The target is an ATP-binding protein from Mycobacteriaceae.

Target sequence: MHGQWSGEPLTAFGRRSRYDRTLTADAASATHTRIDFAAWLQRHFWLREQQLSDMVLAVNEALANAVEFAYLDTAGAGTVALAATYTDDTDTLAVTITDGGRWAARSATPRPGHRGRGLILMRALADDTQIDTSASGTRVLLRWTHLVTHGS

Starting minibinder: SIREAVRAFYREEIADRGRELRALAEEAEQRGDPDDPAVIAAFDRTLDEIRDEIFDLIDEAEELERRAR

Structure prediction before any mutation:
Amino acid sequence: MHGQWSGEPLTAFGRRSRYDRTLTADAASATHTRIDFAAWLQRHFWLREQQLSDMVLAVNEALANAVEFAYLDTAGAGTVALAATYTDDTDTLAVTITDGGRWAARSATPRPGHRGRGLILMRALADDTQIDTSASGTRVLLRWTHLVTHGS
Amino acid sequence: SIREAVRAFYREEIADRGRELRALAEEAEQRGDPDDPAVIAAFDRTLDEIRDEIFDLIDEAEELERRAR
Repeated sequence: MHGQWSGEPLTAFGRRSRYDRTLTADAASATHTRIDFAAWLQRHFWLREQQLSDMVLAVNEALANAVEFAYLDTAGAGTVALAATYTDDTDTLAVTITDGGRWAARSATPRPGHRGRGLILMRALADDTQIDTSASGTRVLLRWTHLVTHGS
Repeated sequence: SIREAVRAFYREEIADRGRELRALAEEAEQRGDPDDPAVIAAFDRTLDEIRDEIFDLIDEAEELERRAR
């Protein structure tokens, strides 16, 4: 099959355009992950400096929320999952930051005169921002479109 | 929108700090020691500076929207 392309788009999408890390919910692990993520972005995408800083800063804000709020009273350190998936059909990078703790929705709730600064920052920097909070944890979705990939 | 306003009020300081962030990420990868406290501190400081500048832009955009009303 010339259309026996059954593995290559999924392999490229799943391996070369995908980033997955699980980290301990502490400040040092979060910073290490942000640096590693920034390097991964530069390996896979042609980014202007502002695009790079926008993505890293938005992800940093979501990681910081998870580190600070998800596991405040937990007997041990919790974990945070960072996953980034590029969709070739739409030139879109979708990044999710997921924790398993009881993350309060305070940063997602705007206040008059004092906005939830983490949420407004993420929405200023990402093309799309979604936050879903449940009894099983919090998931932040950040999306950027019109990305240009390059070989690794 | 606030996002559009941030893009319209781009500042050279944000560009300089973005270049620094890129350089720090490259340095960390090349060194193979992502736990170097100096690299961590520099990366965090640079992010904080960009964050503060973006909030300044957001505040300016909100002020402009208020005056346009």

Every structure and outcome here is computed, and none rests on a measurement.

## Variant 1

The first change is p.Leu47Lys, in the binder's second helix, where leucine rests against target Val56, Leu57 and Asn60. Per the model, binding moves sharply downward, so the starting design remains the current lead. No reliable bound arrangement emerges, probably because this largely nonpolar patch cannot accommodate a charge.

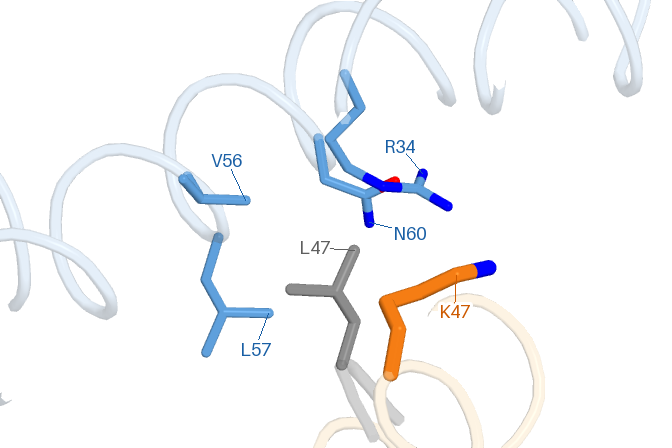
The p.Leu47Lys change near target Val56, Leu57 and Asn60, with the old side chain gray, the new one orange and target residues blue. Throughout, dashed lines are the polar contacts of just the one model drawn; the text counts only contacts that most of the models share.

## Variant 2

Next, p.Pro34Val replaces a proline in the binder's loop that only grazes target His32. Here the change raises predicted binding and is carried forward. Valine lies against target His32 and Ile35, and binder Ala28 also reaches Ile35. The branched side chain probably covers this hydrophobic spot better.

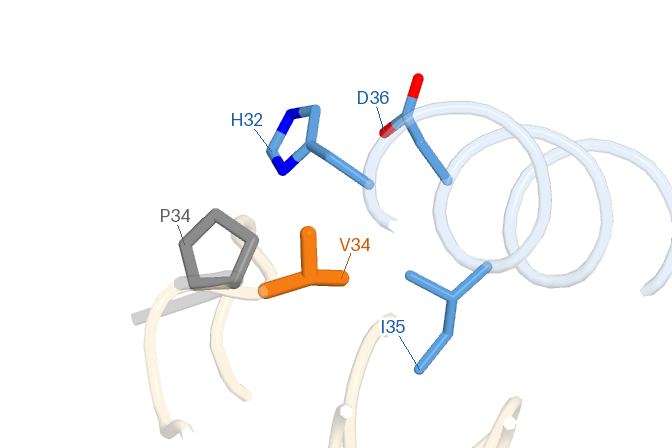
The p.Pro34Val change near target His32, Ile35 and Asp36.

## Variant 3

In the binder's first helix, p.Gly18Asn adds a side chain where glycine scarcely meets target Glu49. This variant's predicted binding is stronger than the current lead's, and it takes over. Asparagine contacts Glu49 and hydrogen-bonds to target Ser53, apparently filling a polar gap. Nearby, binder Arg19 gains a salt bridge to Glu49 as binder Arg22 loses one.

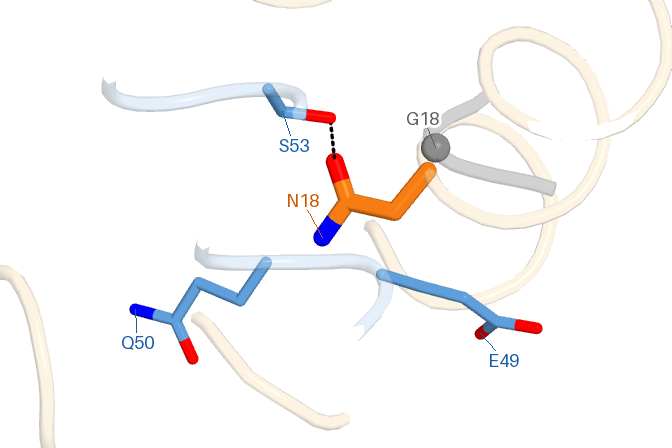
The p.Gly18Asn change near target Glu49, Gln50 and Ser53.

## Variant 4

This variant carries p.Glu29Ala + p.Val39Leu + p.Ile54Leu + p.Phe55Tyr. On the target, the old glutamate touches Ala39 and Arg43, the valine brushes Ile35, the isoleucine meets Leu121 and Leu125, and the phenylalanine meets His114, Arg117 and Leu121. Were the binder to adopt these changes, predicted binding would improve, so all are kept.

Binder Ala29 hydrogen-bonds through its backbone to target Arg43, binder Leu39 settles against target Ile35, and binder Leu54 retains target Leu121. The new tyrosine hydrogen-bonds to target Glu61, which loses its salt bridge with binder Arg51. Closer nonpolar packing may help, but no single change can be credited.

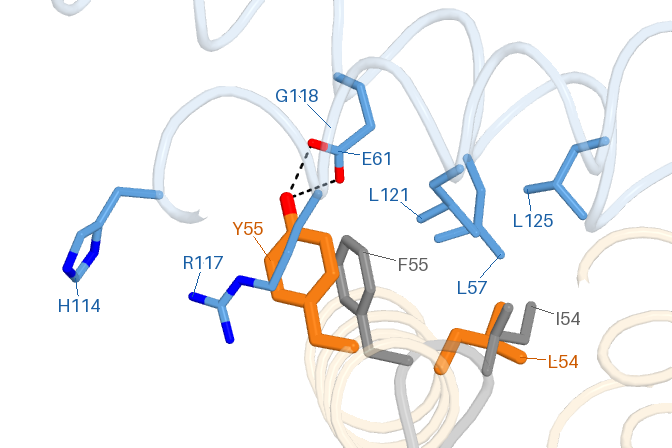
The p.Phe55Tyr and p.Ile54Leu changes near target Glu61, Arg117, Leu121 and Leu125.

## Variant 5

The set p.Phe43Ile + p.Leu47Phe + p.Tyr55Lys + p.Ile58Leu runs along the second helix. Binder Phe43 covers target Arg34, Ile35, Ala38 and Val56, with binder Leu47 on the adjoining patch. Binder Tyr55 meets target Glu61, Arg117 and Leu121, and binder Ile58 meets target Ile120 and Leu121.

Modelled binding falls far below the current lead's, and the set is dropped. No dependable complex is predicted. Reshaping so much of the hydrophobic face may spoil the fit, though the culprit is unknown.

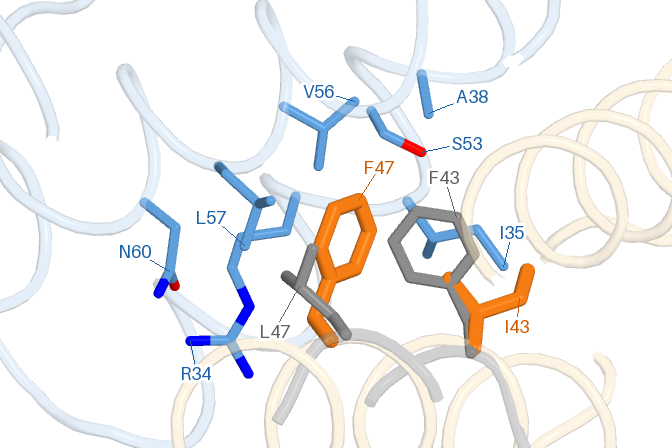
The p.Leu47Phe and p.Phe43Ile changes, overlaid on the earlier design's pose, near target Ile35, Val56 and Leu57.

## Variant 6

With p.Arg19Ser + p.Arg22Ala, the first helix gives up two arginines. The former makes a salt bridge with target Glu49, while the latter touches target Glu49 and Leu52 and hydrogen-bonds to the backbone of target Leu47. Here predicted binding holds steady, and the current lead stays. Serine hydrogen-bonds to Glu49, and alanine's backbone to target Gln42, which may compensate for the lost contacts.

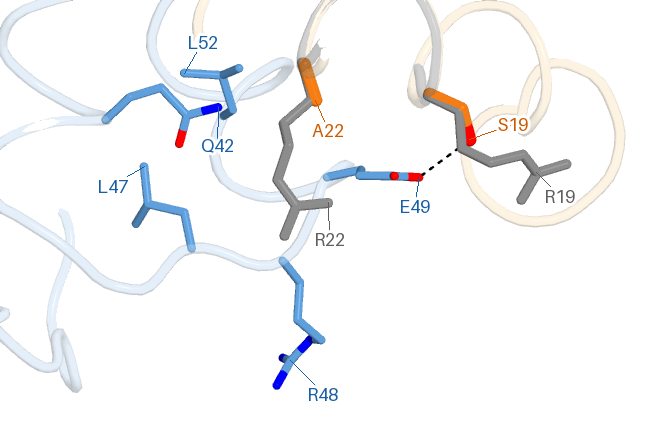
The p.Arg22Ala and p.Arg19Ser changes near target Gln42, Glu49 and Leu52.

## Variant 7

Next comes p.Leu21Ile + p.Ile40Ala + p.Arg51Asn + p.Glu62Ile. The old leucine touches target Ser53 and the arginine target Glu61. The isoleucine skims target Thr31, His32 and Ile35, and the glutamate skims target Ile120. This variant's computed binding is much weaker than the current lead's, so it is discarded.

Binder Ile21 shifts to target Leu52, and the shorter binder Asn51 hardly reaches Glu61, while positions 40 and 62 remain marginal. Looser packing around Glu61 may contribute, but the effects cannot be separated.

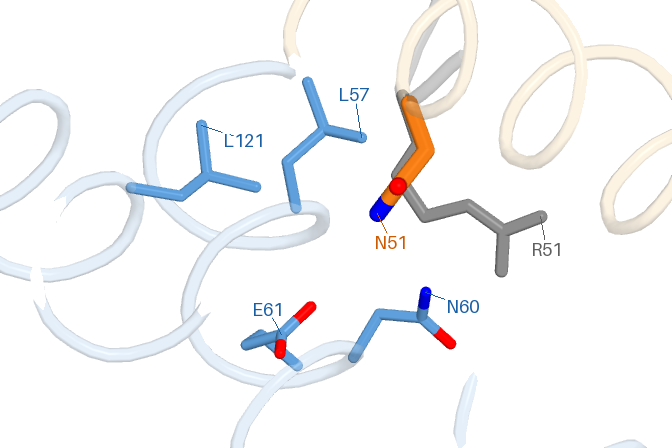
The p.Arg51Asn change near target Leu57, Asn60, Glu61 and Leu121.

## Variant 8

The change p.Arg22Lys keeps the charge of the arginine that hydrogen-bonds to the target's Leu47 backbone. Were the binder to take it on, predicted binding would be essentially unchanged, and it is not kept. Lysine lacks that bond but lies along target Gln42, Arg48, Glu49 and Leu52. As with alanine, the bond appears dispensable.

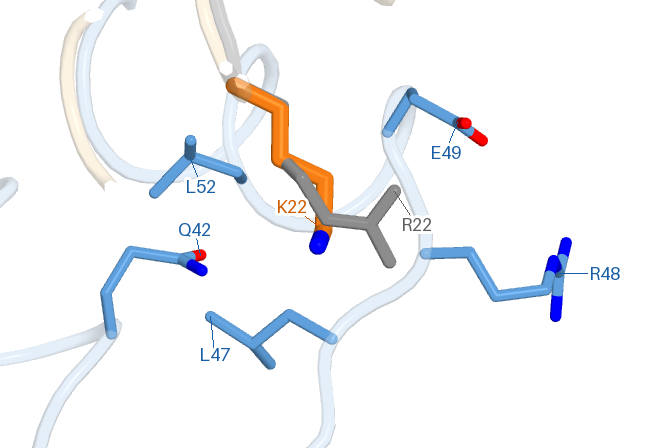
The p.Arg22Lys change near target Gln42, Leu47, Glu49 and Leu52.

## Variant 9

In the first helix, p.Arg7Gln replaces an arginine that forms a salt bridge with target Asp54 and a hydrogen bond to the target's Ala124 backbone. Per the model, binding moves neither up nor down, leaving the current lead in place. Glutamine finds no lasting partner, suggesting that the arginine's interactions offer little over contact with water.

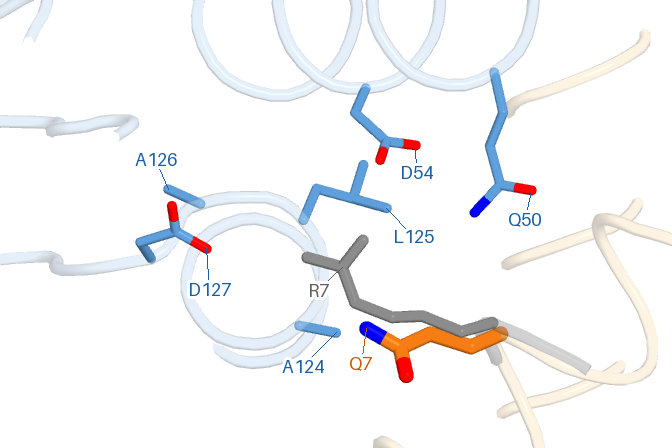
The p.Arg7Gln change near target Asp54, Ala124 and Asp127.

## Variant 10

Both helices change in p.Arg22Asn + p.Ala28Leu + p.Leu47Ile + p.Tyr55Trp. On the target, the old arginine sits by Glu49 and Leu52, the alanine by Ile35, the leucine by Val56, Leu57 and Asn60, and the tyrosine by Glu61, Arg117 and Leu121. Here the combination greatly lowers predicted binding and is set aside.

Asparagine hydrogen-bonds to target Gln42 and the Glu49 backbone. Isoleucine loses Asn60, tryptophan loses Glu61, and binder Leu28 touches Ile35 while binder Leu39 no longer does. Since position 22 tolerates other residues, the altered hydrophobic shapes are the likelier cause.

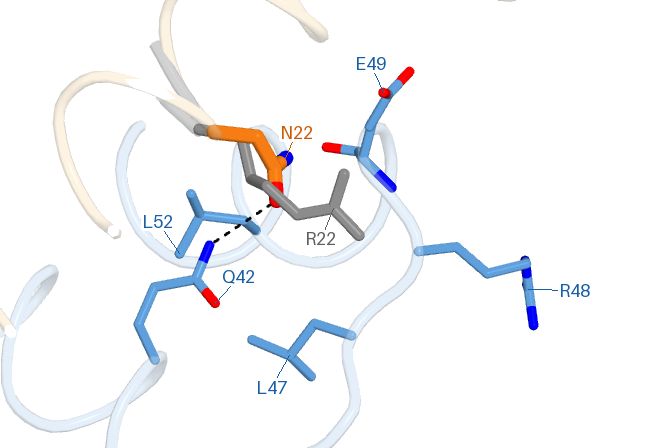
The p.Arg22Asn change near target Gln42, Glu49 and Leu52.

## Variant 11

The reversion p.Tyr55Phe removes the hydroxyl that hydrogen-bonds to target Glu61. This variant's predicted binding is on par with that of the current lead, which keeps its tyrosine. Phenylalanine rests against target Arg117, Gly118 and Leu121, and binder Arg51 regains its salt bridge to Glu61. Either partner seems to satisfy that glutamate, so the hydroxyl is unlikely to explain variant 4's gain.

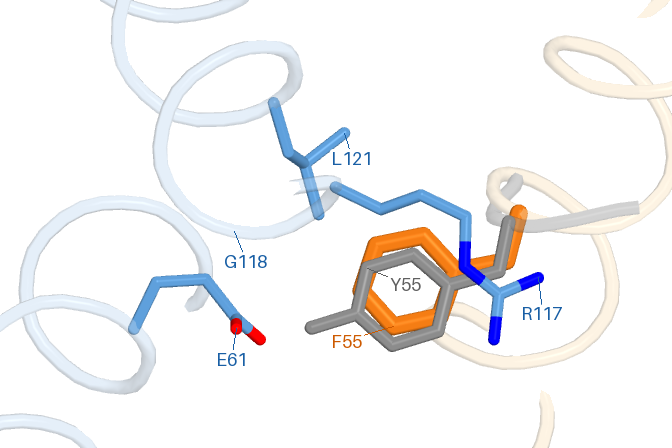
The p.Tyr55Phe change near target Glu61, Arg117, Gly118 and Leu121.

## Variant 12

In p.Arg19Tyr + p.Glu62Arg, the outgoing arginine pairs with target Glu49, and the glutamate only brushes target Ile120. Adopting both would leave modelled binding about the same, so neither is retained. Tyrosine touches Glu49 without a salt bridge, while the new arginine leans on Ile120 and hydrogen-bonds to the target's Arg115 backbone. The effects may be small or may cancel.

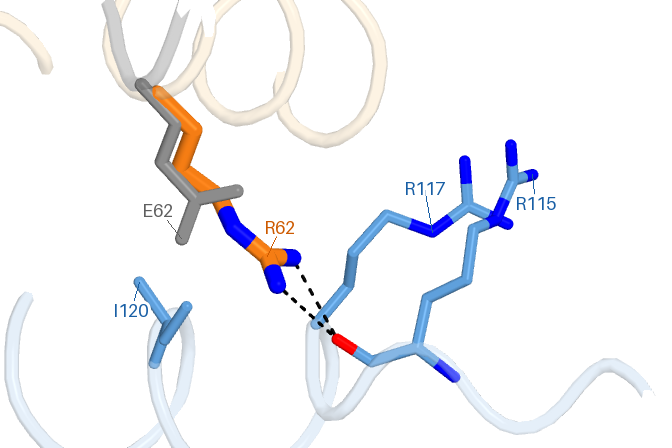
The p.Glu62Arg change near target Arg115, Arg117 and Ile120.

## Variant 13

The pair p.Tyr10Val + p.Glu62Leu replaces a first-helix tyrosine spanning target Gln50, Ser53, Leu57 and Leu125, and the glutamate at the edge of target Ile120. Per the model, binding moves upward, making this the current lead.

Valine keeps only Gln50, but binder Val6 now reaches Leu125, and the new leucine sits against Ile120. Giving that isoleucine a nonpolar neighbor plausibly helps, as might the smaller residue at position 10, but neither is tested alone.

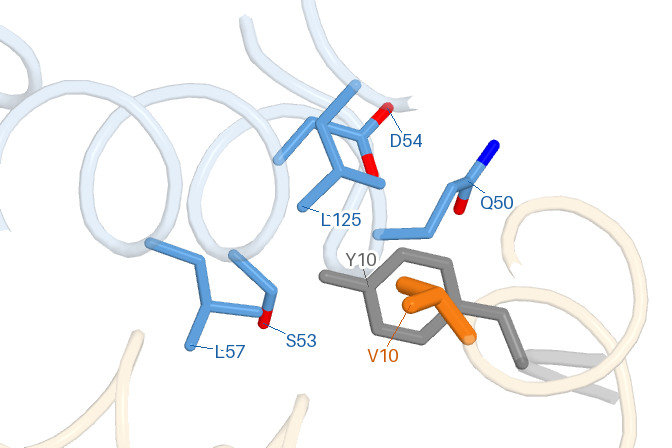
The p.Tyr10Val change near target Gln50, Ser53, Leu57 and Leu125.

## Variant 14

This variant combines p.Ala29Gln + p.Val34Leu + p.Ile50Phe + p.Leu54Asp. On the target, the old alanine touches Ala39 and Arg43, the valine His32 and Ile35, the isoleucine Leu57, and the leucine Leu121. Here the changes cut predicted binding steeply and are not kept.

The binder shifts on the target. Glutamine only skims Ile35, the new leucine touches just His32, phenylalanine moves to Leu121, and aspartate has no stable contact. A charge facing Leu121 is a likely liability, though the other changes may share the blame.

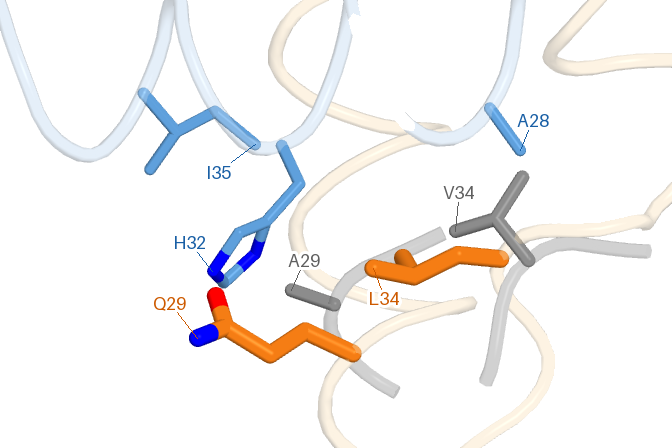
The p.Val34Leu and p.Ala29Gln changes, with the old binder overlaid on the new pose, near target Ala28, His32 and Ile35.

## Variant 15

The pair p.Ile40Ala + p.Phe43Leu shrinks an isoleucine touching target His32 and the phenylalanine covering target Arg34, Ile35, Ala38 and Val56. This variant's computed binding roughly matches that of the current lead, which stays. Leucine retains Arg34 and Ile35, and alanine also meets Ile35. Smaller nonpolar residues apparently suffice, making p.Ile40Ala an unlikely sole cause of variant 7's loss.

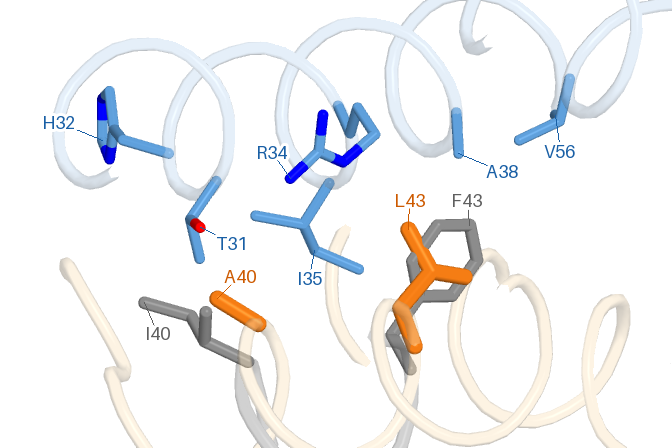
The p.Phe43Leu and p.Ile40Ala changes near target His32, Arg34, Ile35 and Val56.

## Variant 16

In p.Ala28Thr + p.Tyr55Trp, the old alanine touches target Ile35, and the tyrosine meets target Glu61 and Arg117. Were the binder to take on both, the predicted result would be a large loss of binding, so they are dropped.

Threonine touches target Ile35 and Ala39, binder Leu39 loses Ile35, and tryptophan keeps only Arg117. Phenylalanine manages without the Glu61 hydrogen bond, so excess bulk is a likelier explanation. As in variant 10, positions 28 and 55 grow together, and either could be responsible.

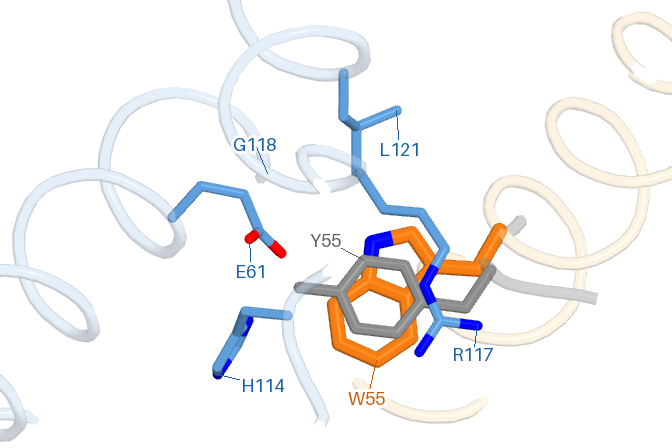
The p.Tyr55Trp change near target Glu61, Arg117 and Leu121.

## What the predictions favor

The best design is variant 13, predicted to bind far better than the start through a confidently modelled interface. It carries p.Tyr10Val + p.Gly18Asn + p.Glu29Ala + p.Pro34Val + p.Val39Leu + p.Ile54Leu + p.Phe55Tyr + p.Glu62Leu.

Final sequence: SIREAVRAFVREEIADRNRELRALAEEAAQRGDVDDPALIAAFDRTLDEIRDELYDLIDEALELERRAR

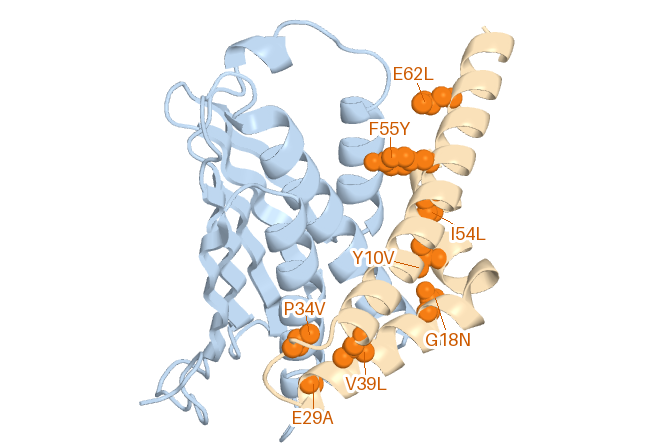
The final complex, with the target pale blue, the binder pale orange and side chains that differ from the start as orange spheres.

The predictions favor a hydrophobic face along the binder's second helix. Leu47 and Ile50 cover the target's Val56 and Leu57 patch, while binder Leu54, Ile58 and Leu62 cover its Ile120 and Leu121 patch. Binder position 43 accepts phenylalanine or leucine, and position 55 tyrosine or phenylalanine, with binder Arg51 close to target Glu61.

The individually supported gains are binder Val34, against target Ile35, and binder Asn18, hydrogen-bonding to target Ser53. The arginines at binder positions 7, 19 and 22 appear replaceable.

The clearest thing to avoid is lysine at binder position 47. Aspartate at 54, asparagine at 51, tryptophan at 55 and residues larger than alanine at 28 are also suspect, though each appears only alongside other changes.